# A nanobody against a DUF7683 domain from Chryseobacterium

Our target was a DUF7683 domain-containing protein from Chryseobacterium, possibly just one domain of the full protein. The site spanned several strands and their neighbouring loops, where acidic side chains lay among aromatic and aliphatic ones.

Here is the target: MKIVRVIEEFRKEDDYLVKEYILNIDPEKILATLDDLILSDDDYPDEIYDSYFLSKSQLKKLVPFMTEGINPNMDKFIYQLSCYEDNG

And here is the starting nanobody: QVQLVESGGGLVQAGGSLRLSCVVSGSYSSPDKEGWYRQAPGKQRELVAAIYRYGLTRYVDSVKGRFTISKDNAKKTVYLQMNSLKPEDTADYFCNLKALLLGLGDVWGQGTQVTVSS

Predicted structure:
Amino acid sequence: MKIVRVIEEFRKEDDYLVKEYILNIDPEKILATLDDLILSDDDYPDEIYDSYFLSKSQLKKLVPFMTEGINPNMDKFIYQLSCYEDNG
Amino acid sequence: QVQLVESGGGLVQAGGSLRLSCVVSGSYSSPDKEGWYRQAPGKQRELVAAIYRYGLTRYVDSVKGRFTISKDNAKKTVYLQMNSLKPEDTADYFCNLKALLLGLGDVWGQGTQVTVSS
């Protein structure tokens, strides 16, 4: 099982998913990088399968793990940390 | 406003099957996570199964291979197929939904009782 980590960019106006930014990161590094991230009670530290809102500060910390650049606009967009399974 | 209505609980003998349904009503887009939790008397609520926005599923070890979570987006319904039921599966089963974009943390149904007799 391979988990792909993403930053989801949603338009605030209508919650439309505009873009996904691929992250090359694993759960241990997520927790080390985002030391202010509070996991849901039933989300395990070695999984991190739930979605989490990202602050501008948290987004900037994730830039080194992104495959492409991001120019955040927190006025128009909402950003979430999320994941999916790649069955390739 | 989002509401969850569970159905399908009941009394069943060990080895039997039940299918729980959770109908989601109200205005919502795709939730981040939908799941089934259970709570036996005197015990803490535990996750049984979850299905995430992109189809990733997770199960507690004690039900793996016996229970299957699925969803029908057209009907806005989440299912829990429970096979090979055991007395230790006896609990109140609660449907749960999380939709952060709608400002919804955890939304809970009222629960449906499953009782497995030996």

Residues are numbered sequentially along each chain, not by an antibody scheme. Every structure and binding effect you will meet was predicted by computation, and none was measured in a laboratory. Each variant was built from the best design so far, which I will call the reference, and compared with it.

## CDR2 and CDR1 across the strands and loops

We began with two substitutions in CDR2, R to H at position 53 and L to F at position 56. The binder's R53 had formed a salt bridge with the target's E8, while its L56 lay against the target's I3 and Y49. Once both were made, the predicted interaction was undermined. No reliable bound arrangement emerged, and we could not divide the blame between them.

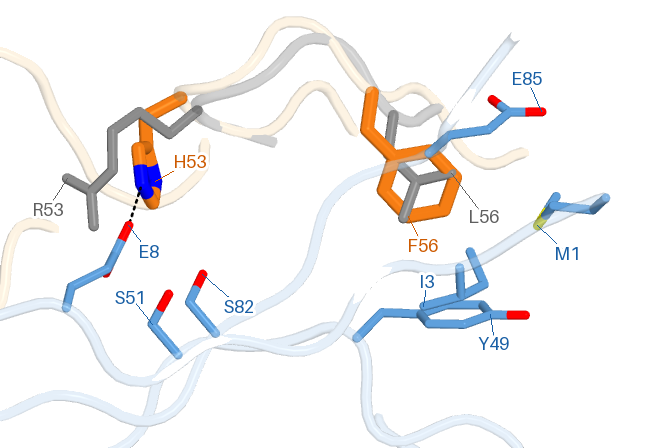
R to H at position 53 and L to F at position 56 near the target's I3, E8 and Y49, with old side chains gray, new ones orange and target residues blue, as in the other close-ups. Only one of the repeated predictions is pictured each time, with dashes for its possible hydrogen bonds; the text goes by what most predictions agree on, which may be fewer bonds.

Next came L to Y at position 56 alone, again replacing the leucine that met I3 and Y49. The computed verdict was greatly reduced binding. This variant could not be placed with confidence either, though perhaps the ring fitted poorly in a space shaped for leucine.

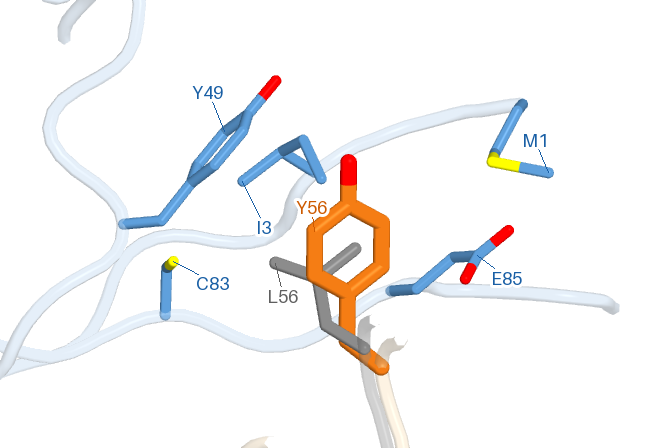
L to Y at position 56, with the target's I3, Y49 and E85.

In CDR1, we tried D to G at position 32 with K to G at position 33. D32 had touched the target's S51 and hydrogen-bonded to its Q80, and K33 had made salt bridges to its D42 and D50. The pair probably impaired binding, by the prediction, and left the pose uncertain. Glycine removes side-chain contacts and loosens a loop, so either effect, at either position, might have been responsible.

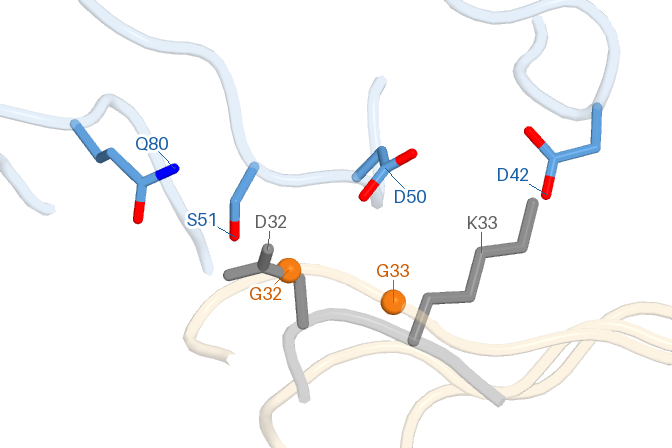
D to G at position 32 and K to G at position 33, with the target's D42, D50, S51 and Q80.

Back in CDR2, the R to E variant at position 58 replaced an arginine that paired with the target's E47, hydrogen-bonded to the D42 backbone and rested on Y49. It was predicted to be much the weaker binder. There was no dependable pose to inspect, but a carboxylate would plausibly be repelled by this acidic loop.

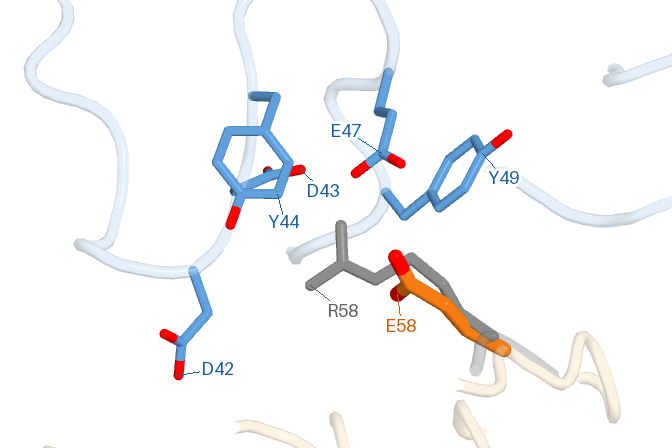
R to E at position 58, with the target's D42, D43, E47 and Y49.

## CDR3 at the patch around F10 and D15

Now consider L to R at position 101, in CDR3, where leucine sat against the target's F10, D15, I78 and Q80. The binder with arginine was predicted to outbind the reference by a wide margin. R101 kept those contacts, reached the target's F53, and added a salt bridge to D15 and a hydrogen bond to Q80. The binder's S29 also engaged D15, although its D32 came close to the like-charged E8. Arginine likely suited this mixed patch because its long stem could cover nonpolar surface while its tip found polar partners. This variant became the reference.

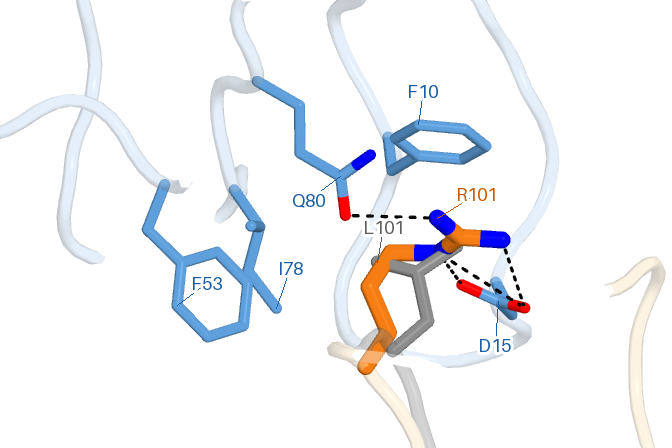
L to R at position 101, with the target's F10, D15, F53, I78 and Q80.

We then tried R to V at position 101, exchanging that network for a short, branched side chain. Versus the reference, it bound worse in the model. Valine touched only F10 and I78, and the binder's S29 let go of D15. Small gains elsewhere apparently could not replace arginine's reach and charge.

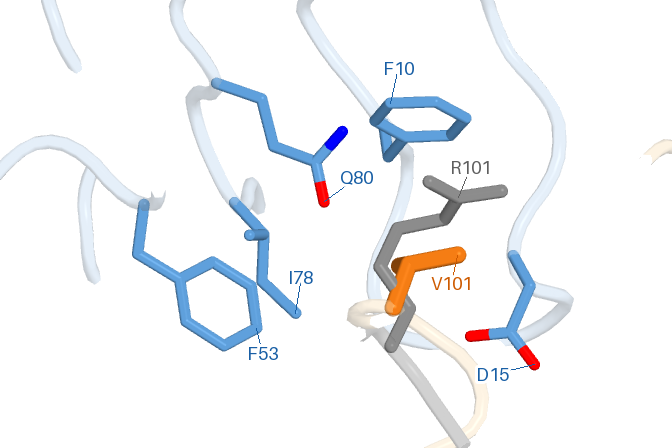
R to V at position 101, with the target's F10, D15, I78 and Q80.

## Around Y49 and across the sheet

L to H at position 56 revisited the binder's contact with I3 and Y49. Once it was made, the modelled interaction was severely undermined. Histidine met the target's E85 and neither of leucine's partners, suggesting that a polar ring could not fill this nonpolar spot.

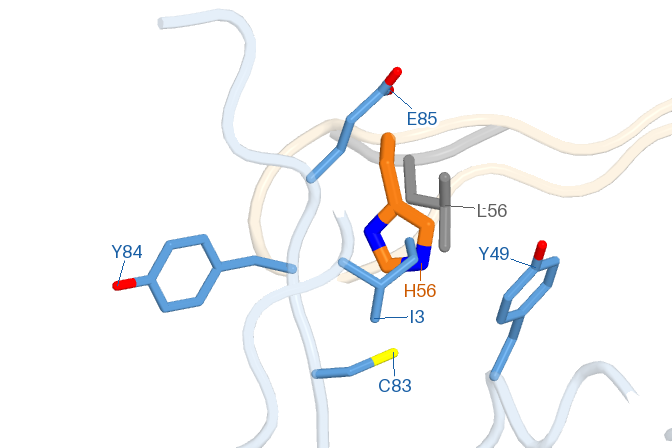
L to H at position 56, with the target's I3, Y49 and E85.

Y to F at position 52 removed the hydroxyl from a CDR2 tyrosine that leaned on the target's Y49 and D50 and hydrogen-bonded to D50. The predicted verdict was reduced binding. The ring kept both neighbours, but the hydrogen bond disappeared, as did the salt bridge from the binder's K33 to D50. The hydroxyl may have helped organize that polar corner.

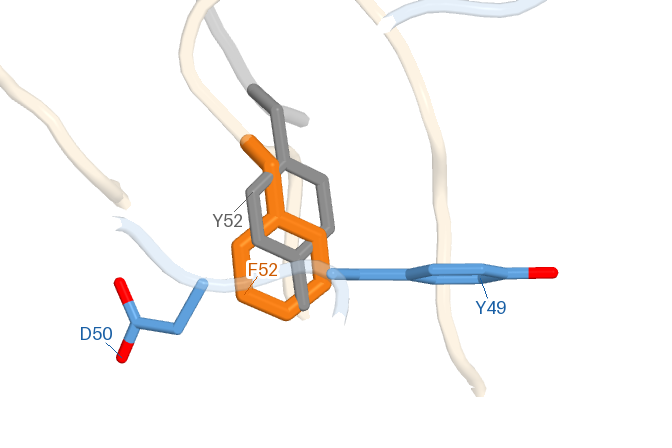
Y to F at position 52, with the target's Y49 and D50.

The next variant combined R to H at position 53 with L to E at position 100. R53 had paired with the target's E8, and L100, in CDR3, had covered its S51, Y52 and F53. Together they probably impaired binding, according to the model. H53 offered E8 a hydrogen bond in place of a salt bridge, and E100 touched only F53. Either loss could have mattered, and neither substitution was tested alone.

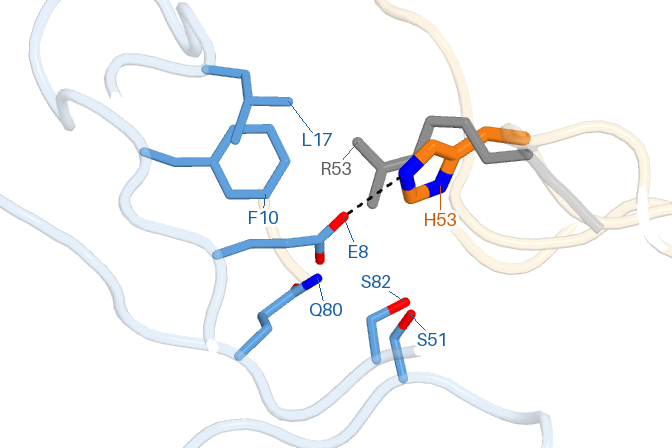
R to H at position 53, with the target's E8, F10 and Q80.

The R to I variant at position 101 again replaced the arginine that lay across the F10 patch and bonded to D15 and Q80. It was computed to be the weaker binder. Isoleucine touched F10, D15 and I78 without making polar bonds, and the binder's S29 again lost D15. With leucine and valine, this suggested that nonpolar contact served only part of the patch.

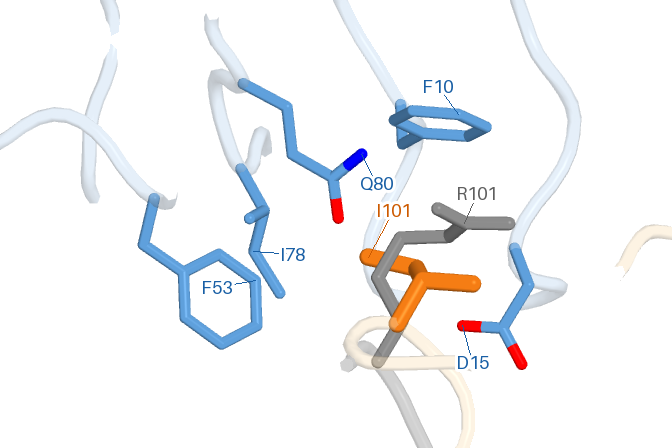
R to I at position 101, with the target's F10, D15, I78 and Q80.

R to N at position 58 replaced an arginine that, in the current reference, made salt bridges to the target's D43 and E47 while still meeting Y49 and the D42 backbone. The binder with asparagine was predicted to outbind the reference, and it was carried forward. N58 hydrogen-bonded to E47 and stayed against Y49. The salt bridges were gone, as was the hydrogen bond from the binder's Y52 to D50, so the contacts did not explain the gain. Positive charge was evidently dispensable here, which pointed to added negative charge as glutamate's problem.

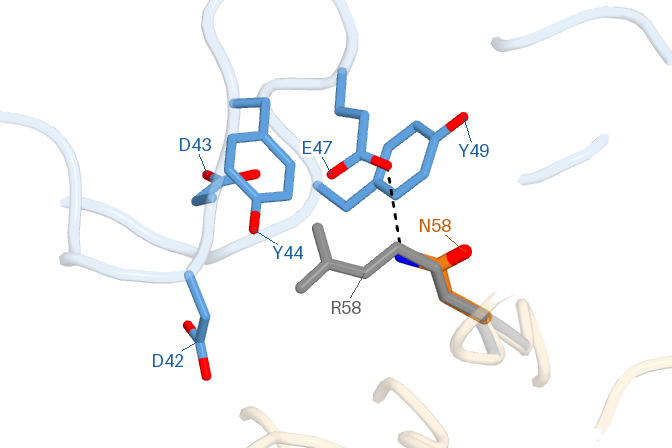
R to N at position 58, with the target's D43, E47 and Y49.

## The E8 and E20 pair and the flanking positions

Then came Y to F at position 54, in CDR2. The tyrosine hydrogen-bonded to the target's E8 and E20 and lay against them and Y84. Versus the reference, the predicted binding was far worse. F54 retained only Y84, so the hydroxyl's bonds to the glutamates had probably been important.

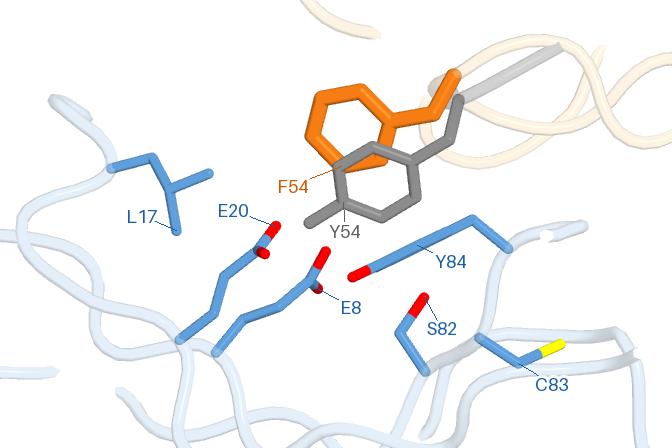
Y to F at position 54, with the target's E8, E20 and Y84.

Y to R at position 54 presented a different side chain to the same partners. Once it was made, the modelled interaction was preserved at about the level of the reference, which we kept. R54 formed a salt bridge with E20 and still touched Y84, apparently a fair trade for tyrosine's hydrogen bonds.

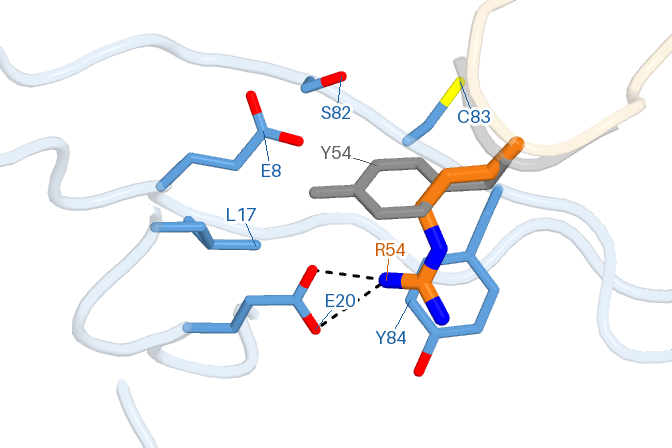
Y to R at position 54, with the target's E8, E20 and Y84.

L to S at position 102 changed a CDR3 residue with no lasting hold on the target. The computed verdict was essentially unchanged binding, so the reference stayed. Serine made no consistent contact either, and the binder's S29 lost its hydrogen bond to D15 at little apparent cost.

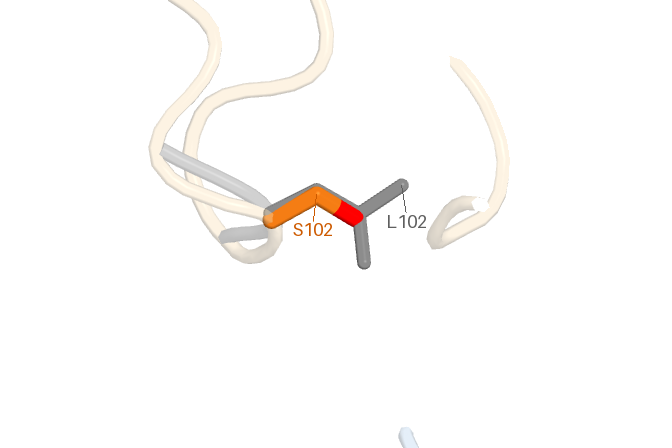
L to S at position 102, with no target residue near enough to be drawn.

L to V at position 56 shortened the side chain that met I3 and Y49. The prediction was that it probably impaired binding, and badly. Valine touched Y49 and Y84 but missed I3, and the binder's K33 lost its salt bridge to D50. Since both rings and a smaller aliphatic residue had fared poorly, leucine's particular length and shape seemed to matter.

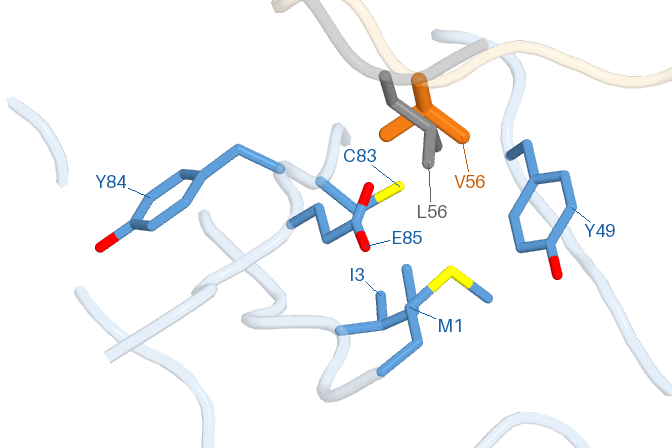
L to V at position 56, with the target's I3, Y49 and Y84.

We next combined Y to R at position 54 with L to S at position 102, replacing the tyrosine at E8, E20 and Y84 and the leucine that lacked a regular partner. This variant was predicted to be the stronger binder and became the reference. R54 now made salt bridges to both E8 and E20 while keeping Y84, and S102 stayed clear of the target. The added bridge may have helped, but each substitution alone had been about neutral, so the credit belonged to the pair.

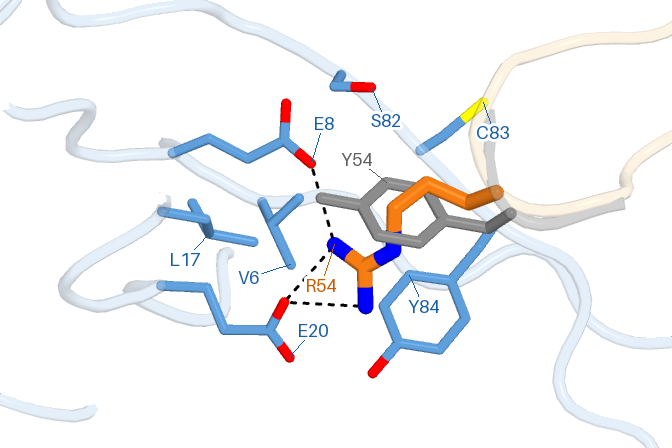
Y to R at position 54, with the target's E8, E20 and Y84.

R to M at position 54 replaced the arginine spanning E8, E20 and Y84 with a long, uncharged side chain. The binder with methionine underperformed the reference in the model. Like phenylalanine, it kept only Y84, reinforcing the inference that this position needed a polar tip for the glutamates.

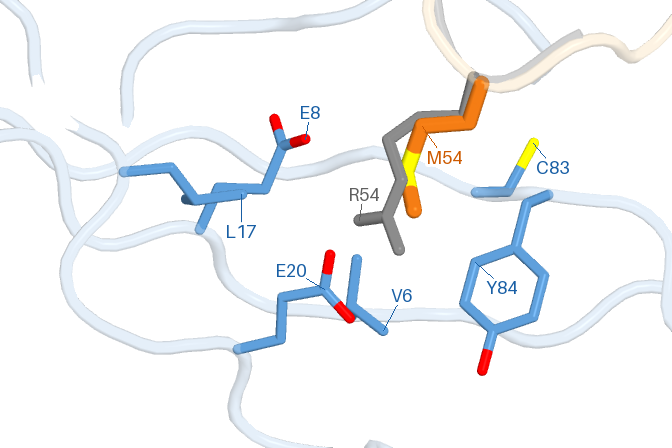
R to M at position 54, with the target's E8, E20 and Y84.

Another variant joined K to Y at position 33 with R to N at position 54. The lysine had paired with the target's D42 and D50, and the arginine with its E8 and E20. Versus the reference, it was computed to bind far worse. Y33 merely touched D42, while N54 met the target's C83 and Y84, hydrogen-bonding to the C83 backbone. The binder's framework Y37 also lost D42, although its Y52 picked that residue up. Giving up salt bridges at both positions was the likely cost, but we could not apportion it.

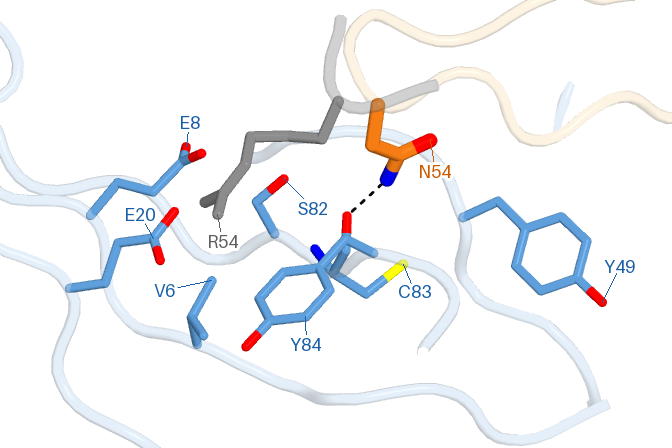
R to N at position 54, with the target's E8, E20, C83 and Y84.

S to I at position 30 altered a CDR1 serine that only grazed the target's D15. Once it was made, the predicted interaction stayed about the same, and the reference was retained. Isoleucine found no regular partner, consistent with a position at the edge of the site.

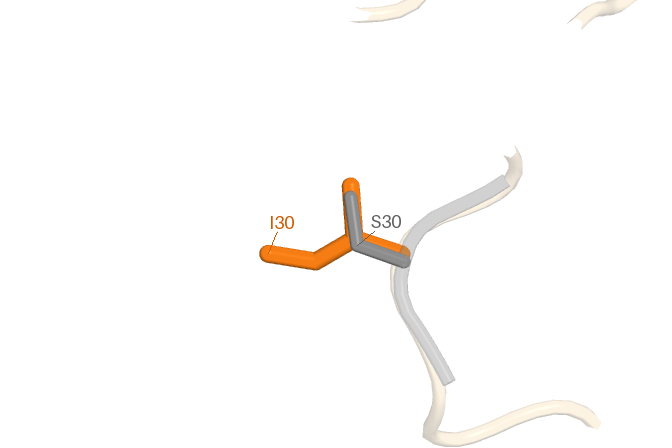
S to I at position 30, with no target residue near enough to be drawn.

## What this target wants

The best design carried Y to R at position 54, R to N at position 58, L to R at position 101 and L to S at position 102. It was predicted to bind far better than the start, with a confidently modelled interface.

Here is its sequence: QVQLVESGGGLVQAGGSLRLSCVVSGSYSSPDKEGWYRQAPGKQRELVAAIYRRGLTNYVDSVKGRFTISKDNAKKTVYLQMNSLKPEDTADYFCNLKALRSGLGDVWGQGTQVTVSS

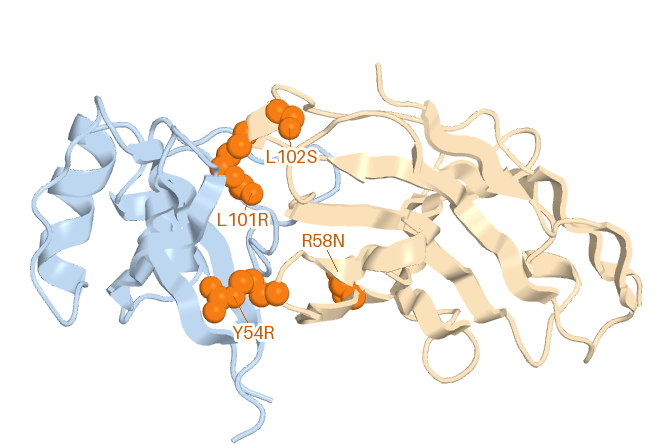
The whole final complex, with the target pale blue, the binder pale orange and the side chains that differ from the start as orange spheres.

So what did the predictions favor? At binder position 101 they favored arginine, lying across the target's F10 and I78 and bonding to D15 and Q80. Position 54 wanted a long side chain able to bond to E8 and E20, either tyrosine or, better still alongside S102, arginine. Position 56 wanted leucine against I3 and Y49, position 52 preferred to keep its hydroxyl, and position 58 did best with neutral, polar asparagine.

The binder's D32, K33, R53 and L100 also looked worth keeping, though they were changed only in pairs. Its Y37 and K98 held the target's acidic loops but were never varied, while positions 30 and 102 tolerated the changes tried. The predictions counselled against purely nonpolar side chains at 54 and 101, rings or a shorter branch at 56, and negative charge at 58.